Mutating a nanobody against Immunity protein 10

The starting design is a nanobody modelled against Immunity protein 10 from Streptomyces. All structures and outcomes here are unverified computer predictions, not measurements.

Target sequence: MSNAVNRPEWLVRVVAVQENVPDSCFIVGIAEDEYGEGRYLTLQSGLEEPGEQERRLGLDSYCVVNETGGVHYGGIESVALSADQISFRFTSEAVGALSLPDQEMTLDIAPGSDVQNLRDGLRRVLTYGNPDKFPAELHI

Starting nanobody: QVQLVESGGGLVQAGGSLRLSCAASGFTFSTSLLAWYRQAPGKEREWVAAIIGEDDIIKYADSVKGRFTISRDNAKNTVYLQMNSLKPEDTAVYYCYVKTKDHYWGQGTQVTVSA

Backbone model:
């Protein structure tokens, strides 16, 4: 039986921050491969504040999507961003939904990445909707 | 132990103003998520305004934008809600809210806006 767990280890080579007006969403994505063949994490929100129906259904926050096909609304407890690294801490529910190996994830960011655009995008997407689902700690 | 003490509620005519305060203790105030929620009779509790992180990211519910202002004074460990141009629809119990590792609520302060 293995006594060690390999942590996810991938380099952020792609940063994407965009509004998708046809789909009415705002997207912040980080990925290891520009052709979508690797690991990624995408944070999504609406373009307008959640309505009463979204609130009643628990869809009143950002959602997190990754390469495993997992989707989870909320679930990020903290985010820290520097010029060359991003760190997340997820709830145990989000770990389950996204098939993560650990509640903590730390990724290096490739030199030359648009970190300021990533910072601005994260500030917007992570504070969408119900404050009860925002990260308790934002160090961005 | 976390303590949240709201004040500043009362009865006011439509078009008037009130300033709510929430004095806080027992946690690291300057890095916490701070918010105001309200609950009108027969309705679900709803968020009103939030201020997040050291950079003071500020969010408002659409129903109060342009009329309400959230702010904080880290030296006094106090979060404020300045409520201007009050409407009868703003009548509710207003709750101070803090999110750290856990969720904490104040006891609430009544705001009543008469037509």
């Amino acid at each position: 039986m293995s006594n060690a767990v390999n942590r996810p280890e991938w380099l952020v080579r792609v940063v994407a921050v965009q509004e998708n007006v046809p789909d009415s969403c705002f997207i912040v994505g980080i990925a290891e491969d520009e052709y979508g063949e690797g690991r990624y994490l995408t944070l999504q929100s609406g373009l307008e504040e959640p309505g009463e129906q979204e609130r009643r259904l628990g869809l009143d926050s950002y959602c997190v999507v990754n390469e495993t096909g997992g989707v989870h609304y909320g679930g990020i407890e903290s985010v820290a961003l520097s010029a060359d690294q991003i760190s997340f801490r997820f709830t145990s529910e989000a770990v389950g939904a996204l098939s993560l190996p650990d509640q903590e994830m730390t990724l290096d960011i490739a030199p030359g990445s648009d970190v300021q655009n990533l910072r601005d995008g994260l500030r917007r997407v992570l504070t969408y909707g119900n404050p009860d689902k925002f990260p308790a700690e934002l160090h961005i | 132990q976390v303590q949240l003490v709201e004040s500043g509620g009362g009865l006011v005519q439509a078009g008037g103003s009130l300033r709510l305060s929430c004095a806080a203790s027992g946690f690291t105030f300057s890095t916490s998520l701070l918010a105001w929620y309200r609950q009108a009779p027969g309705k679900e509790r709803e968020w009103v305004a939030a201020i997040i992180g050291e950079d003071d990211i500020i969010k408002y519910a659409d129903s109060v934008k342009g009329r309400f202002t959230i702010s904080r004074d880290n030296a006094k460990n106090t979060v404020y809600l300045q409520m201007n141009s009050l409407k009868p629809e703003d009548t509710a119990v207003y709750y101070c809210y803090v999110k750290t590792k856990d969720h904490y609520w104040g006891q609430g302060t009544q705001v009543t806006v008469s037509a």

Numbering is sequential along each chain rather than by an antibody scheme. Below, Glu49 and all residues numbered 123 or higher are the target's, and the rest are the nanobody's.

The nanobody sits against the target's C-terminal end. Leu33 in CDR1, framework Trp47 and Ala50 in CDR2 gather around the target's Pro131, while framework Tyr37 hydrogen-bonds to Asn130 and the Asp132 backbone. In CDR2, Asp55 forms a salt bridge with Arg123, and Ile57 and Lys59 lie against Thr127. From CDR3, Tyr97, Lys99 and His103 converge on Asp132. Each candidate is compared with the baseline, the best design so far.

The first candidate changes Ile52 to Leu, where the CDR2 isoleucine rests on the target's Phe134 and Leu138. When this mutation is introduced, the predicted complex is tighter, and it becomes the baseline. Leucine keeps both partners, although Tyr97 and His103 lose their hydrogen bonds to Asp132. Its different branching may suit this hydrophobic patch, but the contacts do not explain the gain.

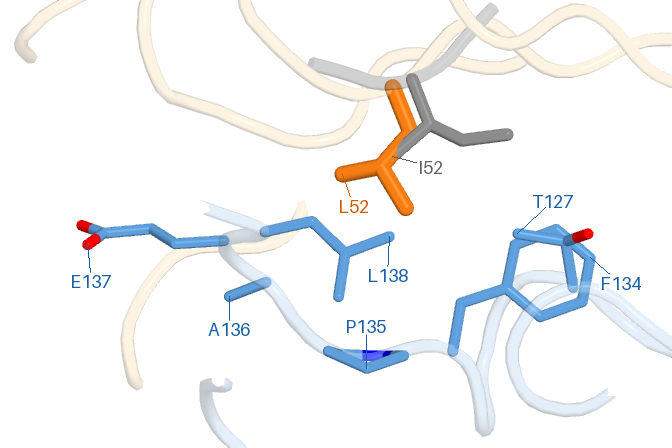
Ile52 to Leu near Phe134 and Leu138, with the old side chain gray, the new one orange and target residues blue. Dashes in these pictures mark polar contacts in a single prediction; only those that persist from model to model count as bonds in the text.

The next candidate combines Leu52 to Ile, Gly53 to Ala and Asp102 to Gly. Leu52 lies on Phe134 and Leu138, Gly53 grazes Leu138, and Asp102 in CDR3 has no lasting contact. Carrying these mutations, the nanobody is probably a much weaker binder, so the baseline stays. Ile52 trades Leu138 for Thr127, while the other two positions gain nothing. The loss cannot be assigned to any one mutation.

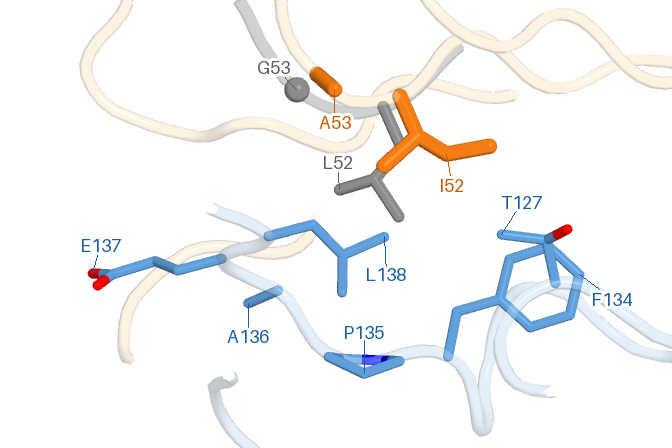
Leu52 to Ile and Gly53 to Ala beside the target's Thr127, Phe134 and Leu138.

Tyr97 to Lys replaces a CDR3 ring that leans on Asp132. What it produces is far weaker predicted binding, and it is dropped. Lysine forms a salt bridge with Asp132, but Leu33 leaves Pro131, and Tyr37 exchanges its bonds to Asn130 and the Asp132 backbone for one to that aspartate's side chain. The charge pair apparently cannot make up for the disturbed neighbors.

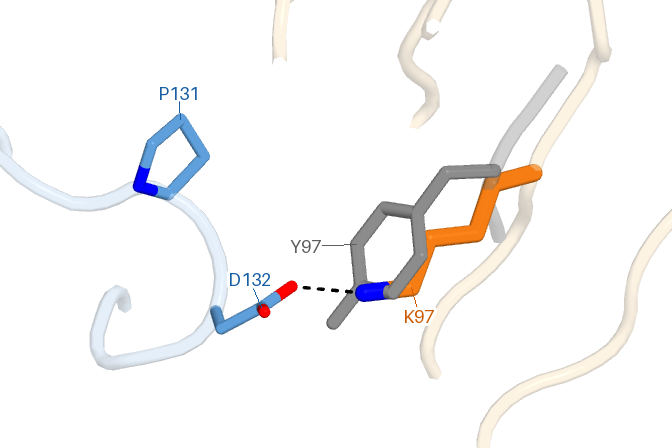
Tyr97 to Lys with the target's Pro131 and Asp132.

Leu33 to Tyr, Tyr97 to Leu and Thr100 to Tyr come together. Leu33 contacts Pro131 and Phe134 and shares a backbone hydrogen bond with Ala136, Tyr97 rests on Asp132, and Thr100 in CDR3 brushes Ala136. According to the structural model, the combination greatly decreases binding, and it is set aside. Tyr33 bonds to the Pro131 backbone, Leu97 has no steady partner, and Tyr100 only skims Glu137. Tyr37 switches bonds as before, suggesting that losing the ring at 97 contributes.

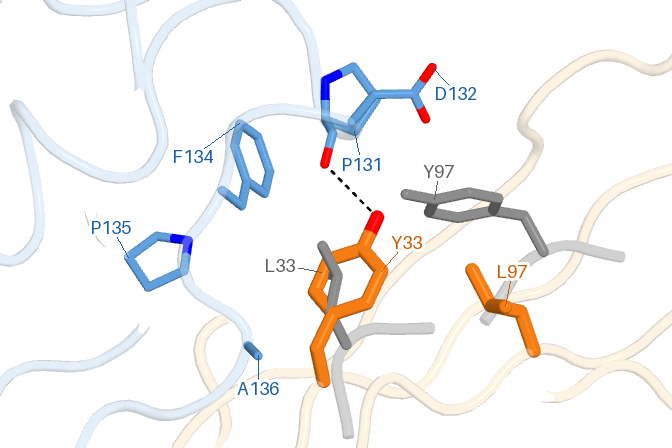
Leu33 to Tyr and Tyr97 to Leu near the target's Pro131, Asp132, Phe134 and Ala136.

Gly53 to Thr adds a side chain where CDR2 just reaches Leu138. Upon this mutation, the complex is expected to form far less readily, and glycine stays. Threonine finds no stable contact, and although Glu54 gains a hydrogen bond to His139, Asp55 loses its salt bridge with Arg123. A branched residue here may reshape the loop.

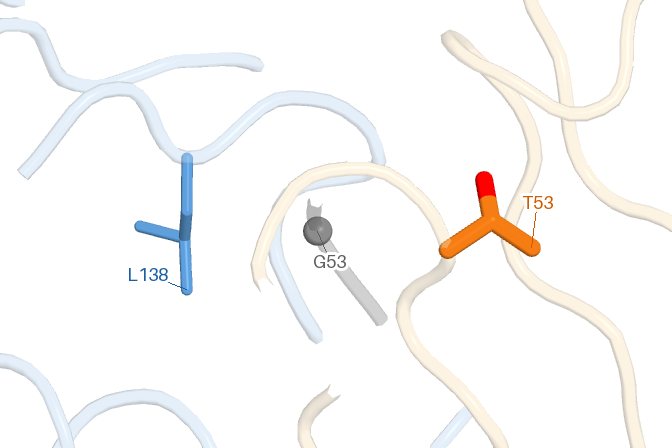
Gly53 to Thr beside the target's Leu138.

Leu33 to Ile alters the CDR1 residue that meets Pro131, Phe134 and the Ala136 backbone. When it is introduced, the modelled complex is much weaker, and the baseline is unchanged. No reliable pose emerges, so there are no new contacts to read. Branching next to the backbone may fit poorly here, but that is conjecture.

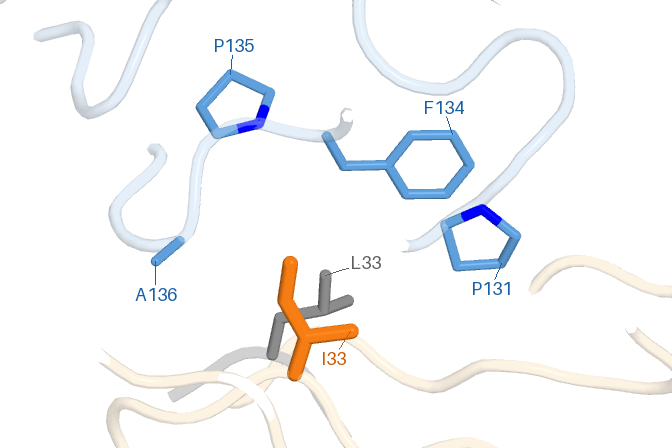
Leu33 to Ile near the target's Pro131, Phe134 and Ala136.

Tyr97 to Asn puts a small amide in place of the ring against Asp132. Carrying it, the nanobody probably binds far more weakly, so tyrosine is kept. Asparagine makes no sustained contact, Leu33 comes off Pro131, and Tyr37 again loses its original bonds. Polarity alone seems not to replace the ring.

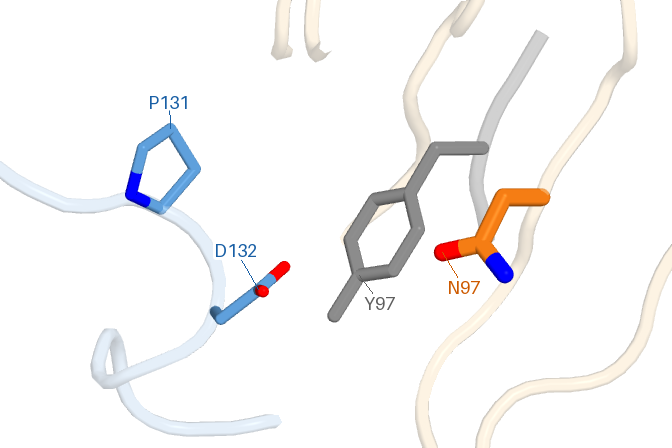
Tyr97 to Asn with the target's Pro131 and Asp132.

Thr100 to Pro changes a CDR3 residue with only a glancing contact to Ala136. What results is much weaker computed binding, and the candidate is discarded. Proline touches Ala136 just as lightly, yet the same Leu33 and Tyr37 contacts disappear. Its constrained backbone may bend CDR3 and shift the surrounding interface.

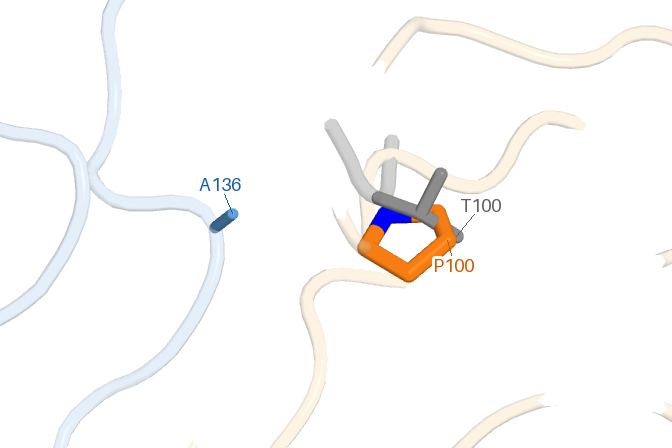
Thr100 to Pro beside the target's Ala136.

Tyr97 to Ser swaps the ring on Asp132 for a short side chain that still bears a hydroxyl. According to the model, this sharply decreases binding, and the baseline stands. Serine holds no target contact, and Leu33 and Tyr37 slip in the same way. Tyrosine's bulk probably helps seat this region.

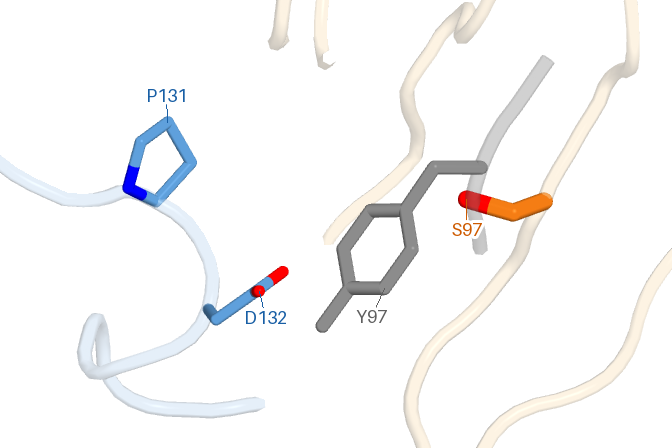
Tyr97 to Ser with the target's Pro131 and Asp132.

Another candidate joins Leu52 to Ile, Ile57 to Phe and Thr100 to Ser. Leu52 covers Phe134 and Leu138, Ile57 lies along the helical Arg123 and Thr127, and Thr100 brushes Ala136. Upon these mutations, the complex is predicted to form much less readily, and none is kept. Ile52 retains only Phe134, Phe57 moves from Thr127 to Leu138, and Ser100 remains peripheral. The larger ring may disturb CDR2 packing, though its effect is not isolated.

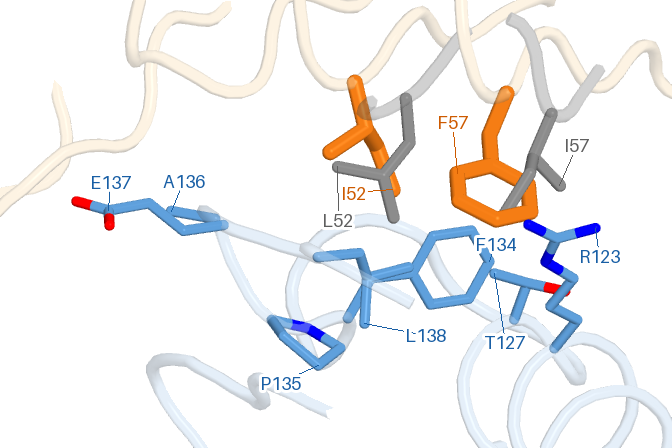
Leu52 to Ile and Ile57 to Phe near the target's Arg123, Thr127, Phe134 and Leu138.

Thr31 to Ile, Leu52 to Ile and Lys59 to Arg are tried together. Thr31 in CDR1 grazes Ala136 and Glu137, Leu52 contacts Phe134 and Leu138, and Lys59 rests on Thr127 and Phe134. When they are introduced, the predicted complex is tighter, and this becomes the baseline. Ile31 settles against Glu137, and Ile52 keeps only Leu138. Arg59 preserves lysine's packing and adds hydrogen bonds to Thr127 and the backbones of Arg123 and Thr127. Its guanidinium group plausibly suits the oxygens on this helix, but the gain belongs to the set.

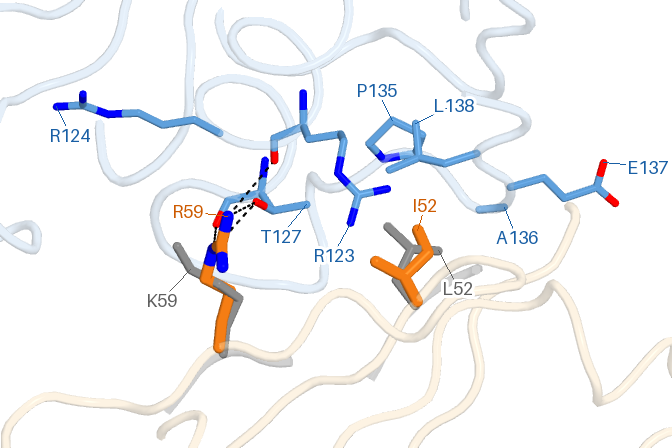
Leu52 to Ile and Lys59 to Arg near the target's Arg123, Thr127 and Leu138.

Glu54 to Gly removes a CDR2 side chain that scarcely reaches Leu138. Carrying it, the nanobody is probably a stronger binder, and the mutation joins the baseline. Glycine only skims Glu137, Leu138 and His139, but Ile52 adds Thr127, Phe134 and Glu137 to its contacts, while Ile57 and Arg59 give up some contact with Thr127. Glycine's flexibility may let the loop settle along the target's last strand, and removing a negative charge near Glu137 could also help.

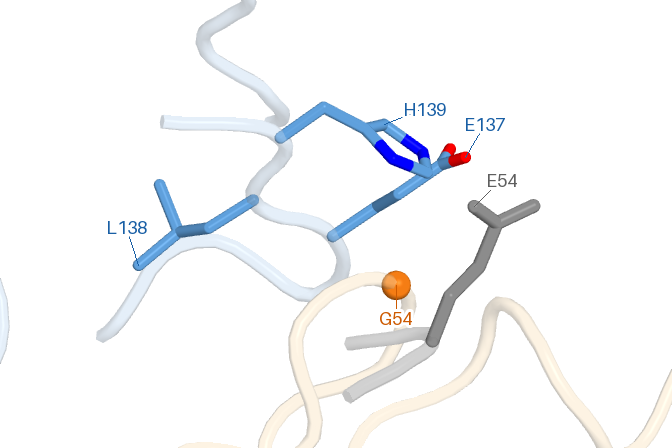
Glu54 to Gly near the target's Glu137, Leu138 and His139, with the old binder laid onto the new pose.

Tyr97 to His offers Asp132 a smaller ring in place of the one resting on it. What it produces is far weaker predicted binding, so tyrosine remains. Histidine makes no steady contact, and Leu33 and Tyr37 again lose their usual hold. Aromatic character seems insufficient without tyrosine's size and shape.

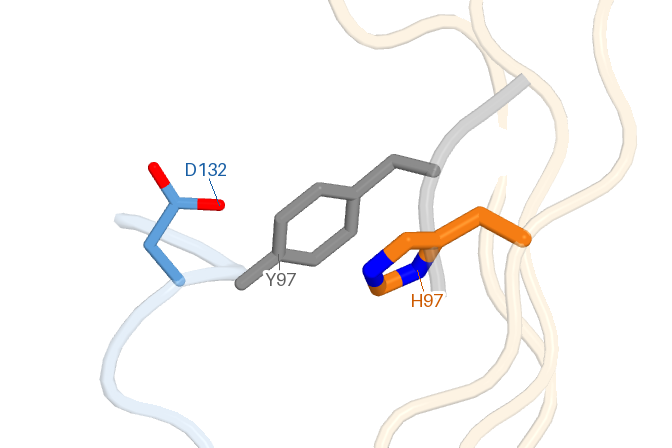
Tyr97 to His beside the target's Asp132.

Ser32 to Glu, Ile52 to Val and Arg59 to Lys form the next candidate. Ser32 in CDR1 brushes Ala136, Ile52 spans Thr127, Phe134, Glu137 and Leu138, and Arg59 bonds to Arg123 and Thr127. According to the model, they greatly decrease binding, and the baseline is retained. Glu32 gains nothing, Val52 reaches only Leu138, and Lys59 still packs but makes no hydrogen bonds to the target. Both shorter side chains may contribute, as may the added charge.

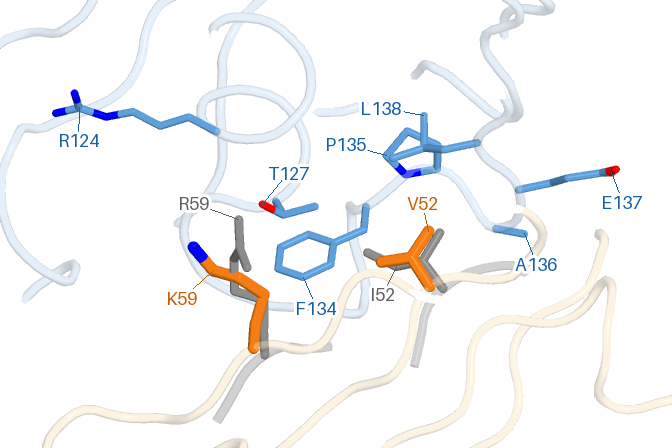
Ile52 to Val and Arg59 to Lys near the target's Thr127, Phe134, Glu137 and Leu138.

Gly54 to Ser adds a small side chain where the loop skirts Glu137, Leu138 and His139. Upon this mutation, the complex is expected to form less readily, and glycine is kept. Serine only grazes Leu138, Ile52 leaves Glu137, and Gly53 loses its backbone hydrogen bonds with Ala136 and Leu138. Since uncharged serine also falls short, glycine's advantage likely involves backbone shape.

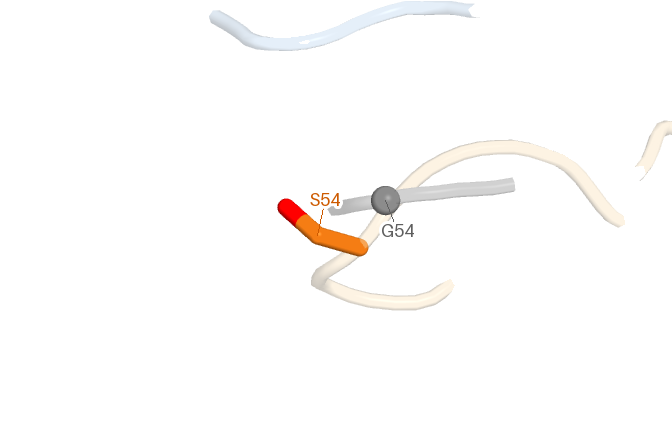
Gly54 to Ser, with the old binder laid onto the new pose.

Asp55 to Phe replaces a CDR2 residue that pairs with Arg123, lies against Leu138 and His139, and bonds to the backbones of Leu138 and Ile140. When it is introduced, the modelled complex is far weaker, and aspartate stays. Phenylalanine finds no lasting partner, and Ile31, Leu33 and Ile52 each shed contact. A nonpolar ring cannot supply the charge and side-chain hydrogen bonding that appear to anchor this loop.

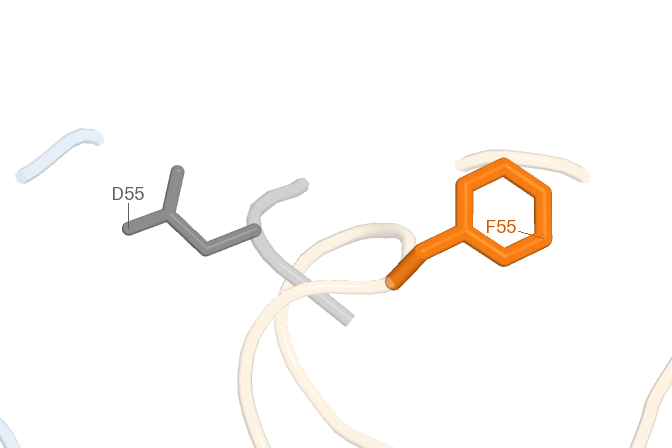
Asp55 to Phe, with the old binder laid onto the new pose.

The best design overall carries Thr31 to Ile, Glu54 to Gly and Lys59 to Arg, with position 52 back at isoleucine. It is predicted to bind far better than the start, through a confidently modelled interface.

Final nanobody: QVQLVESGGGLVQAGGSLRLSCAASGFTFSISLLAWYRQAPGKEREWVAAIIGGDDIIRYADSVKGRFTISRDNAKNTVYLQMNSLKPEDTAVYYCYVKTKDHYWGQGTQVTVSA

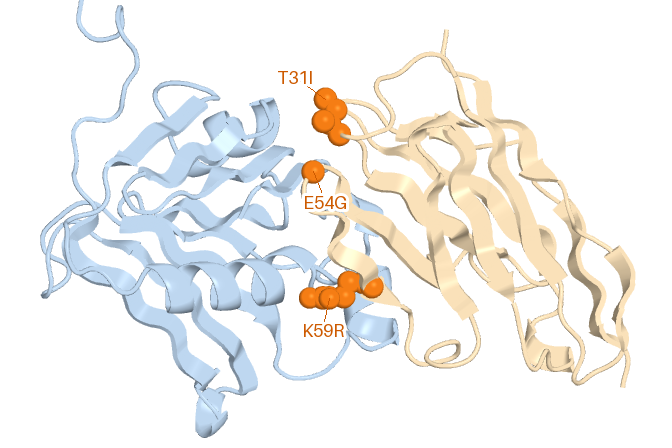
The final complex, with the target pale blue, the binder pale orange and side chains that differ from the start as orange spheres.

Against this target, the predictions favor Leu33, Trp47 and Ala50 as nonpolar cover for Pro131, with Tyr37 bonding to Asn130 and the Asp132 backbone. Around Asp132 they favor a full-sized tyrosine at 97, alongside Lys99 and His103. In CDR2 they favor leucine or isoleucine at 52, depending on its neighbors, glycines at 53 and 54 so the backbone can pair with the target's, and an aspartate at 55 facing Arg123. Ile57 packs against Arg123 and Leu138, while Ile31 against Glu137 and hydrogen-bonding Arg59 at Thr127 are supported as parts of a combination.

The predictions argue against replacing Tyr97, isoleucine at 33, proline at 100, side chains at 53 or 54, and a bulky nonpolar residue at 55. They also discourage trusting a new salt bridge or hydrogen bond when it comes at the cost of the contacts around it.